Reading a Binder's Interface with Ribosomal Protein S18-Alanine N-Acetyltransferase

The surface covered here is a shallow, mixed patch. Its floor is the edge of a strand region, where acidic side chains alternate with small or greasy ones. An aromatic residue and a short helix flank one side, and a loop with basic and aromatic residues flanks the other. It belongs to ribosomal protein S18-alanine N-acetyltransferase from Eubacterium, an enzyme that acetylates the N-terminal alanine of a ribosomal protein.

Target sequence: MPENNMKIIIREMQPEDVSAVAALEAECFSEPWSEQAFLDALKQSEAMMMVAVGRGNNQMGYCGIYLSADEGEITNVAVRPDYRKQGIADAILTAVFSEAQKRGARTIYLEVRESNVPAQKLYEKHGFVSCGIRKNFYRKPTENAIVMSCDLTRRINE

The acidic residues are E71, E73 and E111 on strands, with E46 and D70 in loops and D40 on the helix. W33 and Y66 offer aromatic surface, while R134 and F137 lie toward the far loop. The binder is a 65-residue minibinder.

Starting design: MDKLQKRFYRFSKKKVEHRVKDPEKQKEALKLAEEKVKEMFEEQLHFGYAFKQFLLRLEKEGLIN

Modelled complex:
């Protein structure tokens, strides 16, 4: 039998990853970032963009975050549908939090659709709690966003 | 200003103070931060996307490198 040699690498996004990232973004979000928006973010020292890749540099997911002082704001988290429920989002978030913490972040925030219970559960697993609502924030369809925050100092001790 | 608007402004102000040392340029950059807070909430922009646009605007205006 062939050995199951699944290997997942979490690394910083490079310009050559952007086409695949933008394609995944367009599949996952109703108002996706363009390729140029990702390229712009890669030039900004405030942005930290991570990808999960497998064999042959096959993109599986990505996460972006902006950092300022002791705070971070996740821009996007996406995993290809074919790779969901295999711990890839968990691995990406763990890597992003570890690196953000090294860079001085103490609190990370994000916004998520109120109806996206699976994503909310994932974030809760990683220490996020609801801390606000942006009414009618999302379009297509119109929907509230739940604002969630994670205290990275508690995450270390727990 | 509500809690989220204050957070975006704080996020932006801290970065301006770090990146922009010339007092006159800093004043102009903070004015642009105030304008982006308003735009972000009036146009329902995602926090991270709004911040990316803000940084690009500062670069275009010659306020950061």
């Amino acid at each position: 039998m062939p050995e199951n040699n699944m290997k997942i690498i979490i690394r910083e996004m490079q310009p050559e990853d952007v086409s695949a990232v933008a394609a995944l973004e367009a599949e996952c979000f109703s108002e996706p970032w363009s390729e140029q928006a990702f390229l712009d973010a890669l030039k900004q020292s405030e942005a930290m963009m991570m990808v999960a890749v497998g064999r042959g540099n096959n993109q599986m997911g990505y996460c972006g975050i902006y950092l300022s002082a002791d705070e971070g704001e996740i821009t996007n988290v996406a995993v290809r549908p074919d790779y969901r429920k295999q711990g890839i989002a968990d691995a990406i978030l763990t890597a992003v939090f570890s690196e953000a913490q090294k860079r001085g972040a103490r609190t990370i925030y994000l916004e998520v659709r109120e109806s996206n219970v699976p994503a909310q559960k994932l974030y809760e697993k990683h220490g996020f709690v609801s801390c606000g609502i942006r009414k009618n924030f999302y379009r297509k369809p119109t929907e509230n966003a739940i604002v969630m925050s994670c205290d990275l100092t508690r995450r270390i001790n727990e | 200003m509500d809690k989220l608007q204050k957070r975006f402004y704080r996020f932006s102000k801290k970065k301006v103070e770090h990146r922009v040392k010339d007092p006159e340029k800093q004043k102009e950059a903070l004015k642009l931060a105030e304008e982006k807070v308003k735009e972000m909430f009036e146009e329902q922009l995602h926090f991270g996307y709004a911040f990316k646009q803000f940084l690009l605007r500062l670069e275009k205006e010659g306020l950061i490198n």

Binder helix 1 lays L4, R7, R10, F11, K14, K15 and R19 across the target's strands. A loop (Q44 to H46) reaches the target's N136 and F137, and helix 3 (F47 to L56) covers W33, Y66 and D40. Each round below makes one or two swaps in the best design so far, called the reference. Structures and effects on binding alike are computed from models, and no experiment has tested them.

With F11->V and Q44->D, the binder is expected to bind less tightly. In the reference, F11 on helix 1 lies against the target's Y66, L67, S68, E71 and G72, and its backbone hydrogen-bonds to S68. Loop residue Q44 hydrogen-bonds to the backbone of N136 and touches F137. Neither new side chain is placed reliably. Valine offers less surface than phenylalanine, which may contribute, but the two effects cannot be separated. The reference is unchanged.

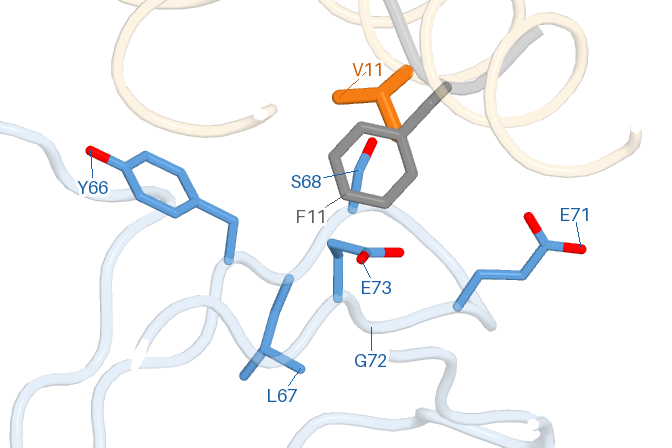
F11->V in close-up, with the old side chain gray, the new one orange and the target's Y66, L67, S68, E71, G72 and E73 blue. These views use one predicted model apiece and draw its polar contacts as dashes; some don't hold up in repeat predictions, and the text doesn't count them.

When F11->Y and K14->R are introduced, the modeled complex with the target is weaker. K14, one turn along helix 1 from F11, rests on the target's A69 in the reference. Neither replacement settles into a dependable position. Tyrosine adds a polar hydroxyl to a ring that sits among largely uncharged surface, a possible cost, though the arginine could equally be responsible. The starting design remains the reference.

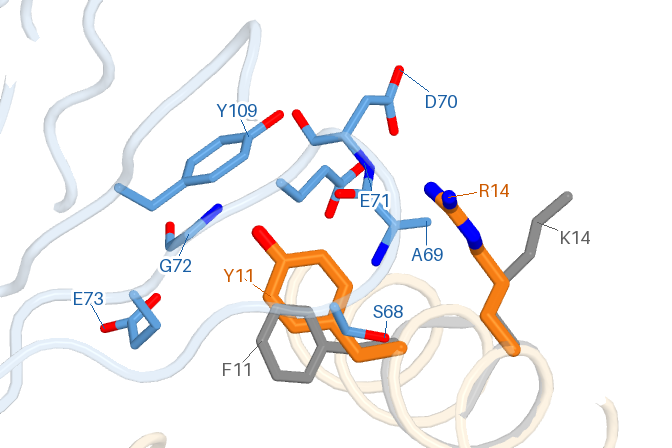
F11->Y and K14->R laid onto the earlier design's pose, with the target's S68, A69, D70, E71, G72, E73 and Y109.

L56->N within the binding region of the binder is predicted to have a neutral influence on binding to the target. L56, on helix 3, leans on the target's D40. Asparagine keeps that contact and adds hydrogen bonds to D40 and Q44, while the binder's K52 also reaches D40. The polar gains may be offset by the loss of greasy surface. The swap is not carried forward.

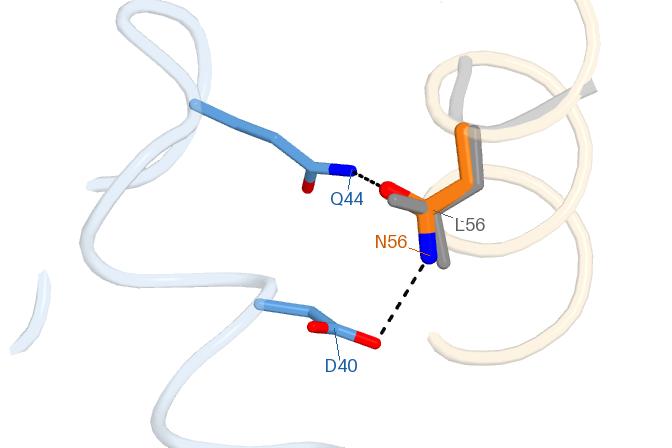
L56->N in close-up, with the target's D40 and Q44.

Against the target, the form with K14->R and F41->L is predicted to perform worse than the reference. K14 touches A69 as before, whereas F41, on helix 2, has no lasting contact with the target. Neither new residue is placed with confidence. Arginine keeps the positive charge, so charge alone does not account for the loss, and the contacts do not say which swap matters. The reference stands.

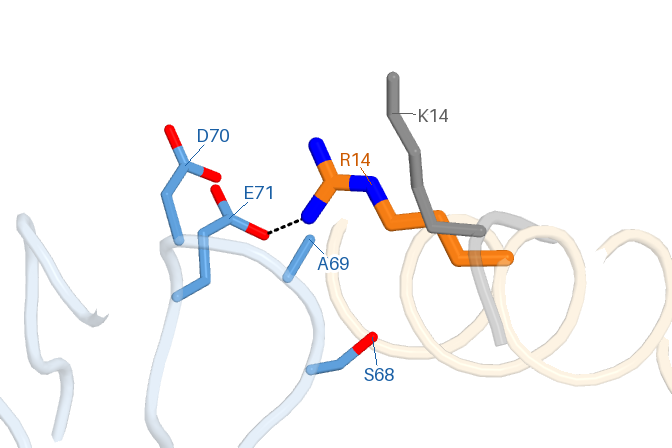
K14->R in close-up, with the target's S68, A69, D70 and E71.

With L4->Y and K15->Q, the binder is expected to bind more tightly. Leucine 4, near the start of helix 1, touches only R134. Tyrosine touches E111, R134 and V147 and hydrogen-bonds to E111. K15 lies against E46 and S68; glutamine hydrogen-bonds to E46, and its backbone bonds to S68. Nearby, R7 gains a salt bridge with E111 and K14 one with E71, while L45 loses its backbone bond to R134. Tyrosine's larger, partly polar side chain plausibly suits this mixed spot, but the two swaps share the credit. Both join the reference.

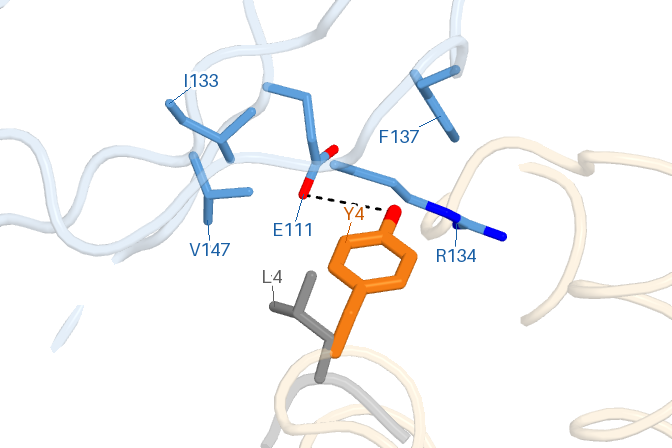
L4->Y in close-up, with the target's E111, I133, R134, F137 and V147.

When H46->D is introduced, the modeled complex with the target is tighter. Loop residue H46 now sits against the target's F137 and Y138; aspartate keeps only F137, while K52 picks up a contact with D40. A net gain is hard to read from so little change, and the contacts do not explain it. The aspartate is carried forward.

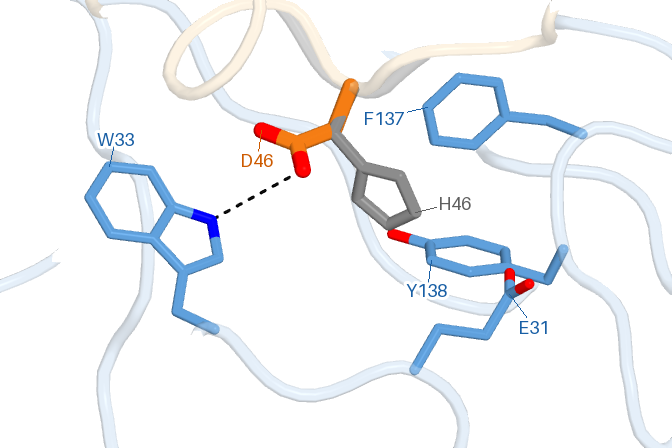
H46->D in close-up, with the target's E31, W33, F137 and Y138.

K14->Y and Q15->N within the binding region of the binder are predicted to strongly disfavor binding to the target. K14 has been making salt bridges with D70 and E71 as well as touching A69. Tyrosine rests on S68 and A69 but has no charge to offer the acids. Asparagine 15 still hydrogen-bonds to E46, yet the backbone bond to S68 is gone. F11 also loses E73, and K52 and L55 lose Y66. The missing positive charge is a likely part of the damage, not a proven one. The reference keeps K14 and Q15.

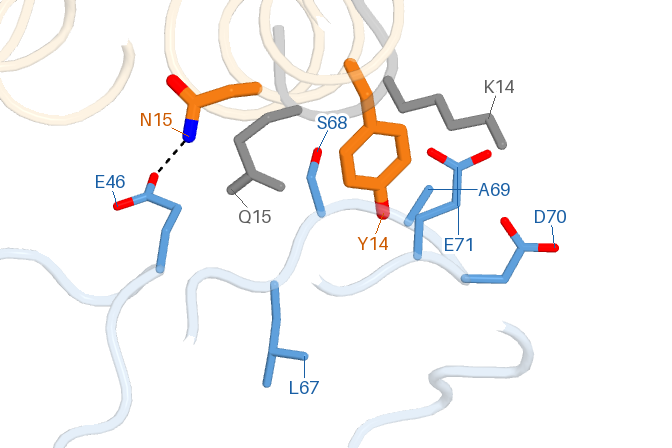
K14->Y and Q15->N in close-up, with the target's E46, L67, S68, A69, D70 and E71.

Against the target, the form with L45->K and Q53->E is predicted to perform better than the reference. L45, in the loop, only grazes F137, and lysine does the same. Q53, on helix 3, has no lasting contact with the target before or after. The interface therefore gives no reason for the gain, and neither swap can claim it. Both are kept.

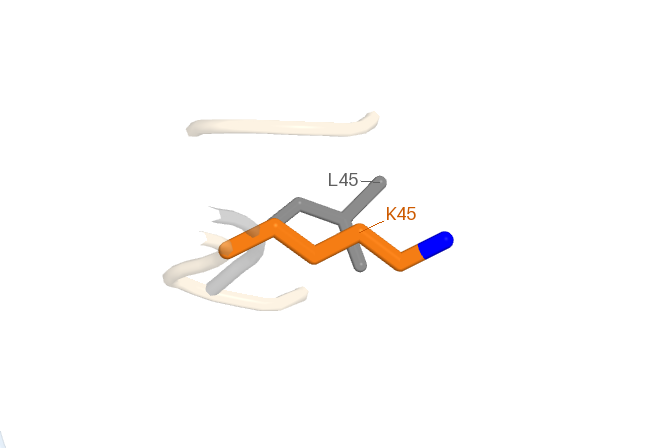
L45->K in close-up, with no target residue close enough to be drawn.

With Y4->K, the binder is expected to bind far less tightly. Tyrosine 4 lies on the target's E111, R134 and V147, and the lysine finds no reliable position there. Lysine lacks the aromatic ring and brings a positive charge near R134, which probably hurts. As the only swap, it ties the loss to position 4. Y4 stays in the reference.

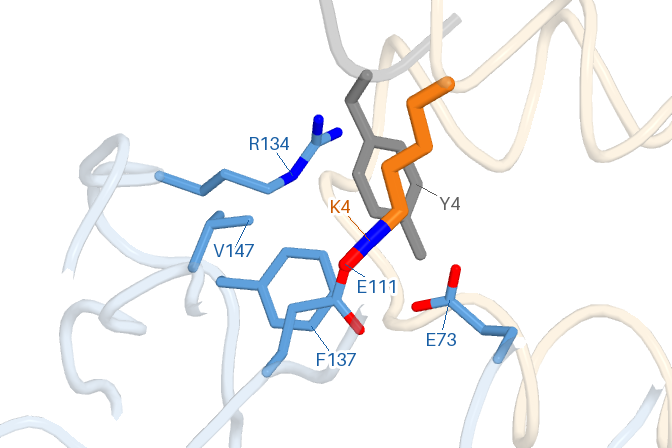
Y4->K in close-up, with the target's E73, E111, R134, F137 and V147.

When F11->R and Y49->F are introduced, the modeled complex with the target is far weaker. F11 covers the strip from Y66 to E73, and Y49, on helix 3, lies against W33. Neither replacement is confidently placed. A charged arginine is a poor substitute for a greasy ring against Y66 and L67, a plausible cause, though Y49->F may share the blame. The reference holds.

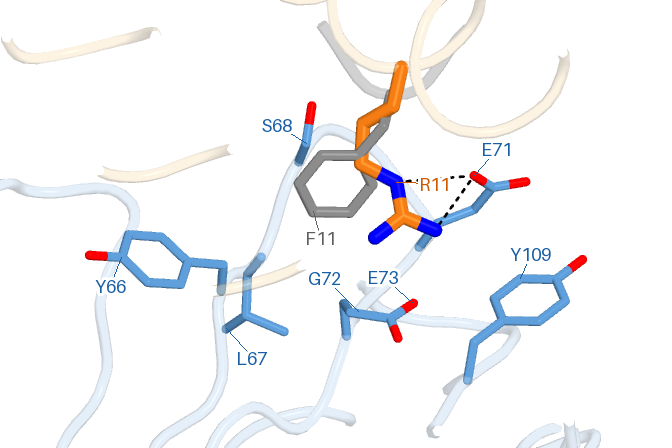
F11->R in close-up, with the target's Y66, L67, S68, E71, G72, E73 and Y109.

F11->M and G48->S within the binding region of the binder are predicted to disfavor binding to the target. Methionine keeps the backbone bond to S68 but touches only S68 and E71, giving up Y66, L67, G72 and E73. G48, at the start of helix 3, skims the target; serine sits more firmly on Y66 and T75, while F51 loses E46. The reduced contact at position 11 may outweigh the gain at 48. Neither swap is adopted.

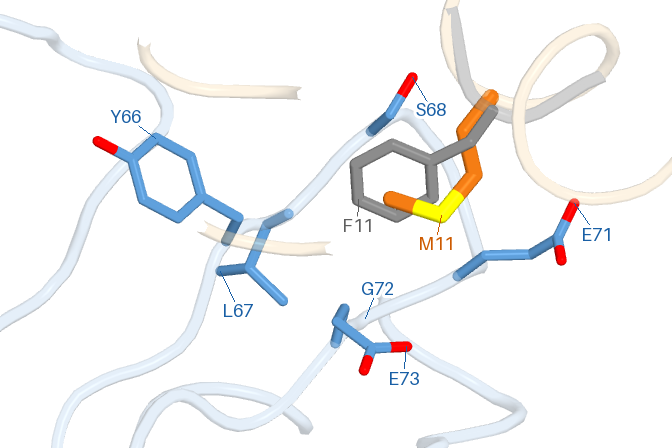
F11->M in close-up, with the target's Y66, L67, S68, E71, G72 and E73.

Against the target, the form with R10->A and G48->Y is predicted to perform far worse than the reference. R10, on helix 1, forms a salt bridge with E71, which alanine cannot make. G48 sits close to W33, Y66, E73 and T75, and the model finds no trustworthy place for a tyrosine there. Crowding by the large ring is one possible reason, the lost salt bridge another. The reference is as before.

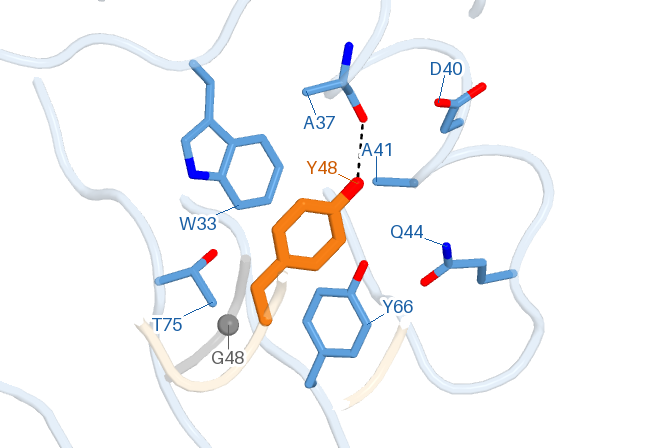
G48->Y in close-up, with the target's W33, A37, D40, A41, Q44, Y66 and T75.

With K52->Y and L55->F, the binder is expected to bind far less tightly. On helix 3, tyrosine 52 keeps lysine's contacts with W33, A37 and Y66 and its backbone bond to Q44, and adds D40. Phenylalanine 55 keeps E46 but loses Q44 and Y66, and L56 comes away from D40. R19 gains a hydrogen bond to S45. The poorer fit at 55 may matter more than the additions, though the pair was not separated. K52 and L55 remain.

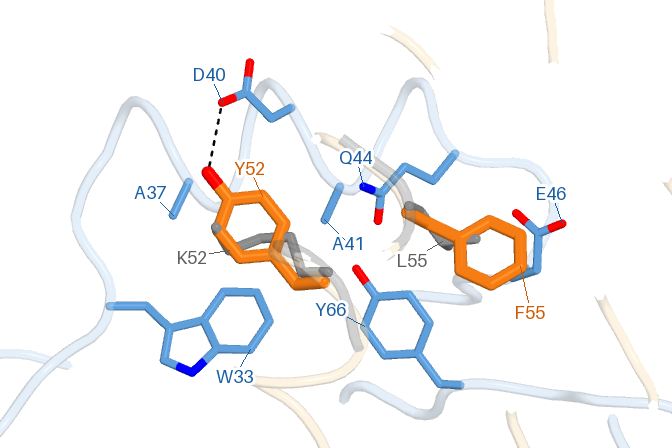
K52->Y and L55->F in close-up, with the target's W33, A37, D40, A41, Q44, E46 and Y66.

When R7->Q is introduced, the modeled complex with the target is far weaker. R7, on helix 1, makes salt bridges with both E73 and E111 and lies along Y109. Glutamine has no settled position. It is polar but uncharged, so it cannot answer the two acids, which likely explains much of the loss. R7 stays.

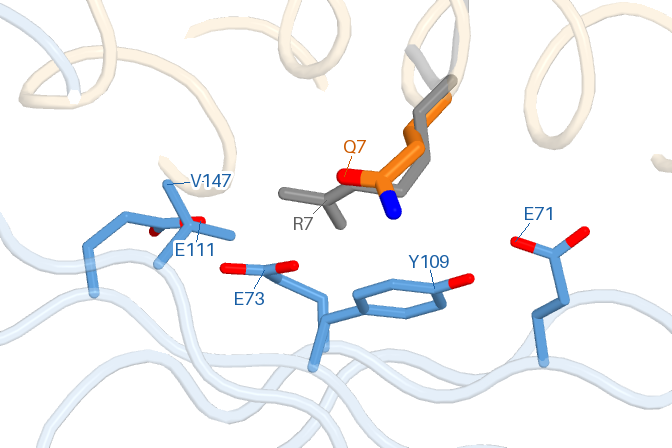
R7->Q laid onto the earlier design's pose, with the target's E71, E73, Y109, E111 and V147.

G48->I and Y49->P within the binding region of the binder are predicted to strongly disfavor binding to the target. Here the small glycine gives way to a branched side chain, and the tyrosine on W33 to a proline. Neither is modeled with confidence. Proline has no aromatic ring to offer W33, a likely contributor, but the isoleucine is not cleared. The reference does not change.

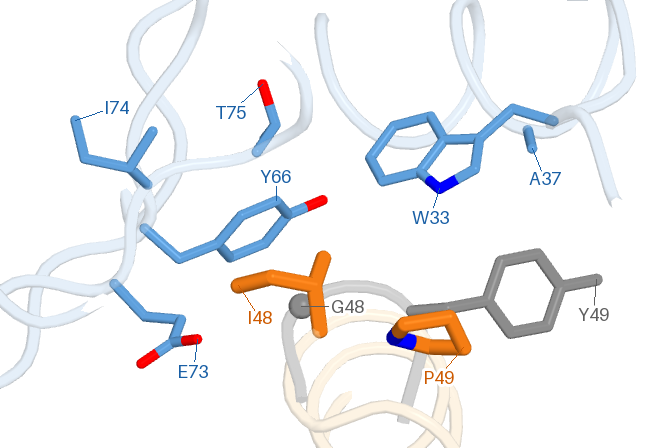
G48->I and Y49->P in close-up, with the target's W33, A37, Y66, E73, I74 and T75.

Against the target, the K14->L form is predicted to perform far worse than the reference. Leucine still touches A69, and Q15 even gains a hydrogen bond to S68, but the salt bridges with D70 and E71 vanish. With no second swap involved, the lost positive charge is the natural suspect. K14 is retained.

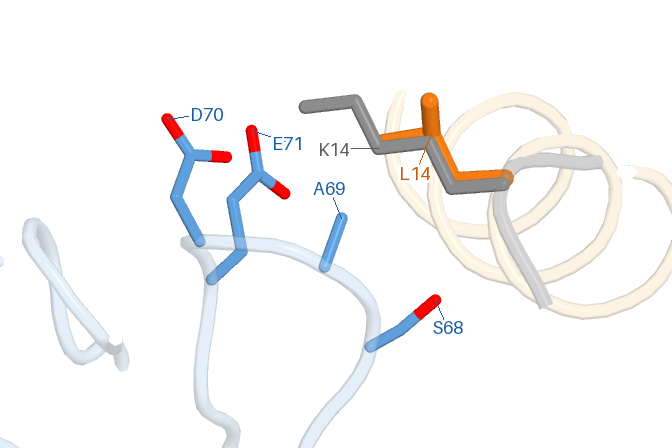
K14->L in close-up, with the target's S68, A69, D70 and E71.

With F47->M and L56->Y, the binder is expected to bind far less tightly. F47, at the start of helix 3, lies against E73, and L56 against D40. Neither new side chain is placed reliably. Losing the ring at 47 or adding bulk at 56 could be at fault, and this round cannot tell which. Neither swap is kept.

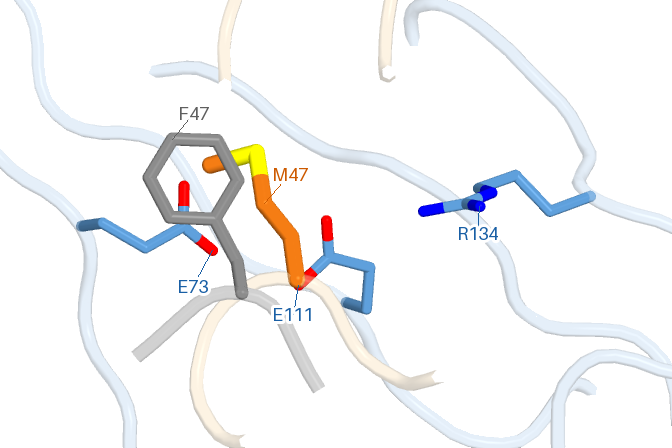
F47->M in close-up, with the target's E73, E111 and R134.

When R10->Q is introduced, the modeled complex with the target is no different. The salt bridge with E71 disappears and glutamine makes no lasting contact of its own, while Y4 gains a touch on F137. Perhaps the neighboring charges on R7 and K14 hold this acidic strip well enough. The reference keeps R10.

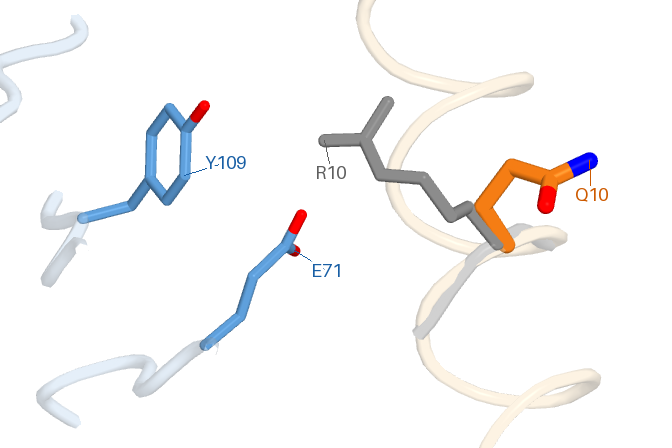
R10->Q in close-up, with the target's E71 and Y109.

The best design is therefore the reference that carries L4->Y, K15->Q, H46->D, L45->K and Q53->E. It is predicted to bind far more tightly than the starting design, and its modeled interface is confident.

Final design: MDKYQKRFYRFSKKQVEHRVKDPEKQKEALKLAEEKVKEMFEEQKDFGYAFKEFLLRLEKEGLIN

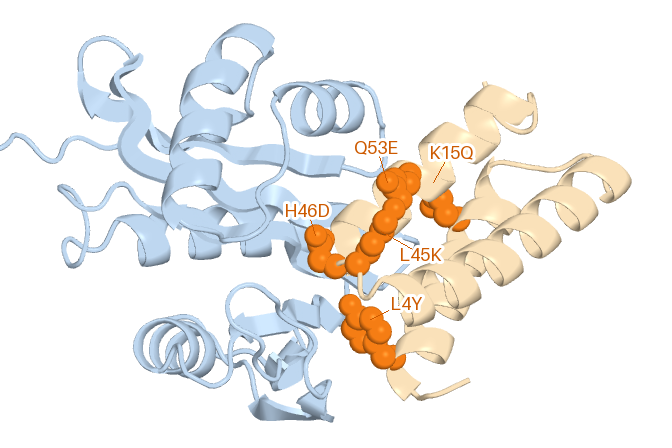
The whole final complex, with the target pale blue, the binder pale orange and the side chains that differ from the start as orange spheres.

What the predictions favor is a binder whose first helix matches the target's acidic strands. Position 7 needs a positive charge for E73 and E111, and R7->Q alone is costly. Position 14 favors lysine beside D70 and E71: leucine alone is costly, and arginine also lost, though only alongside other swaps. Position 4 favors tyrosine over E111, R134 and V147, and lysine should be avoided there. Position 10 is more forgiving, since glutamine matches arginine.

Position 11 favors phenylalanine against the strip from Y66 to E73. Valine, tyrosine, arginine and methionine all lost, but always with a partner. Glutamine at 15 suits E46 and S68, with its share of the gain unproven. On helix 3, the safest course is to keep glycine at 48, tyrosine at 49 on W33, phenylalanine at 47, lysine at 52 and leucine at 55; every change there lost, though none was tried alone. Position 56 accepts leucine or asparagine at D40. In the loop, aspartate at 46 is favored for reasons the contacts do not show, and the gain from lysine at 45 with glutamate at 53 is equally unexplained. Above all, avoid stripping positive charge from positions 7 and 14, or placing it at position 4.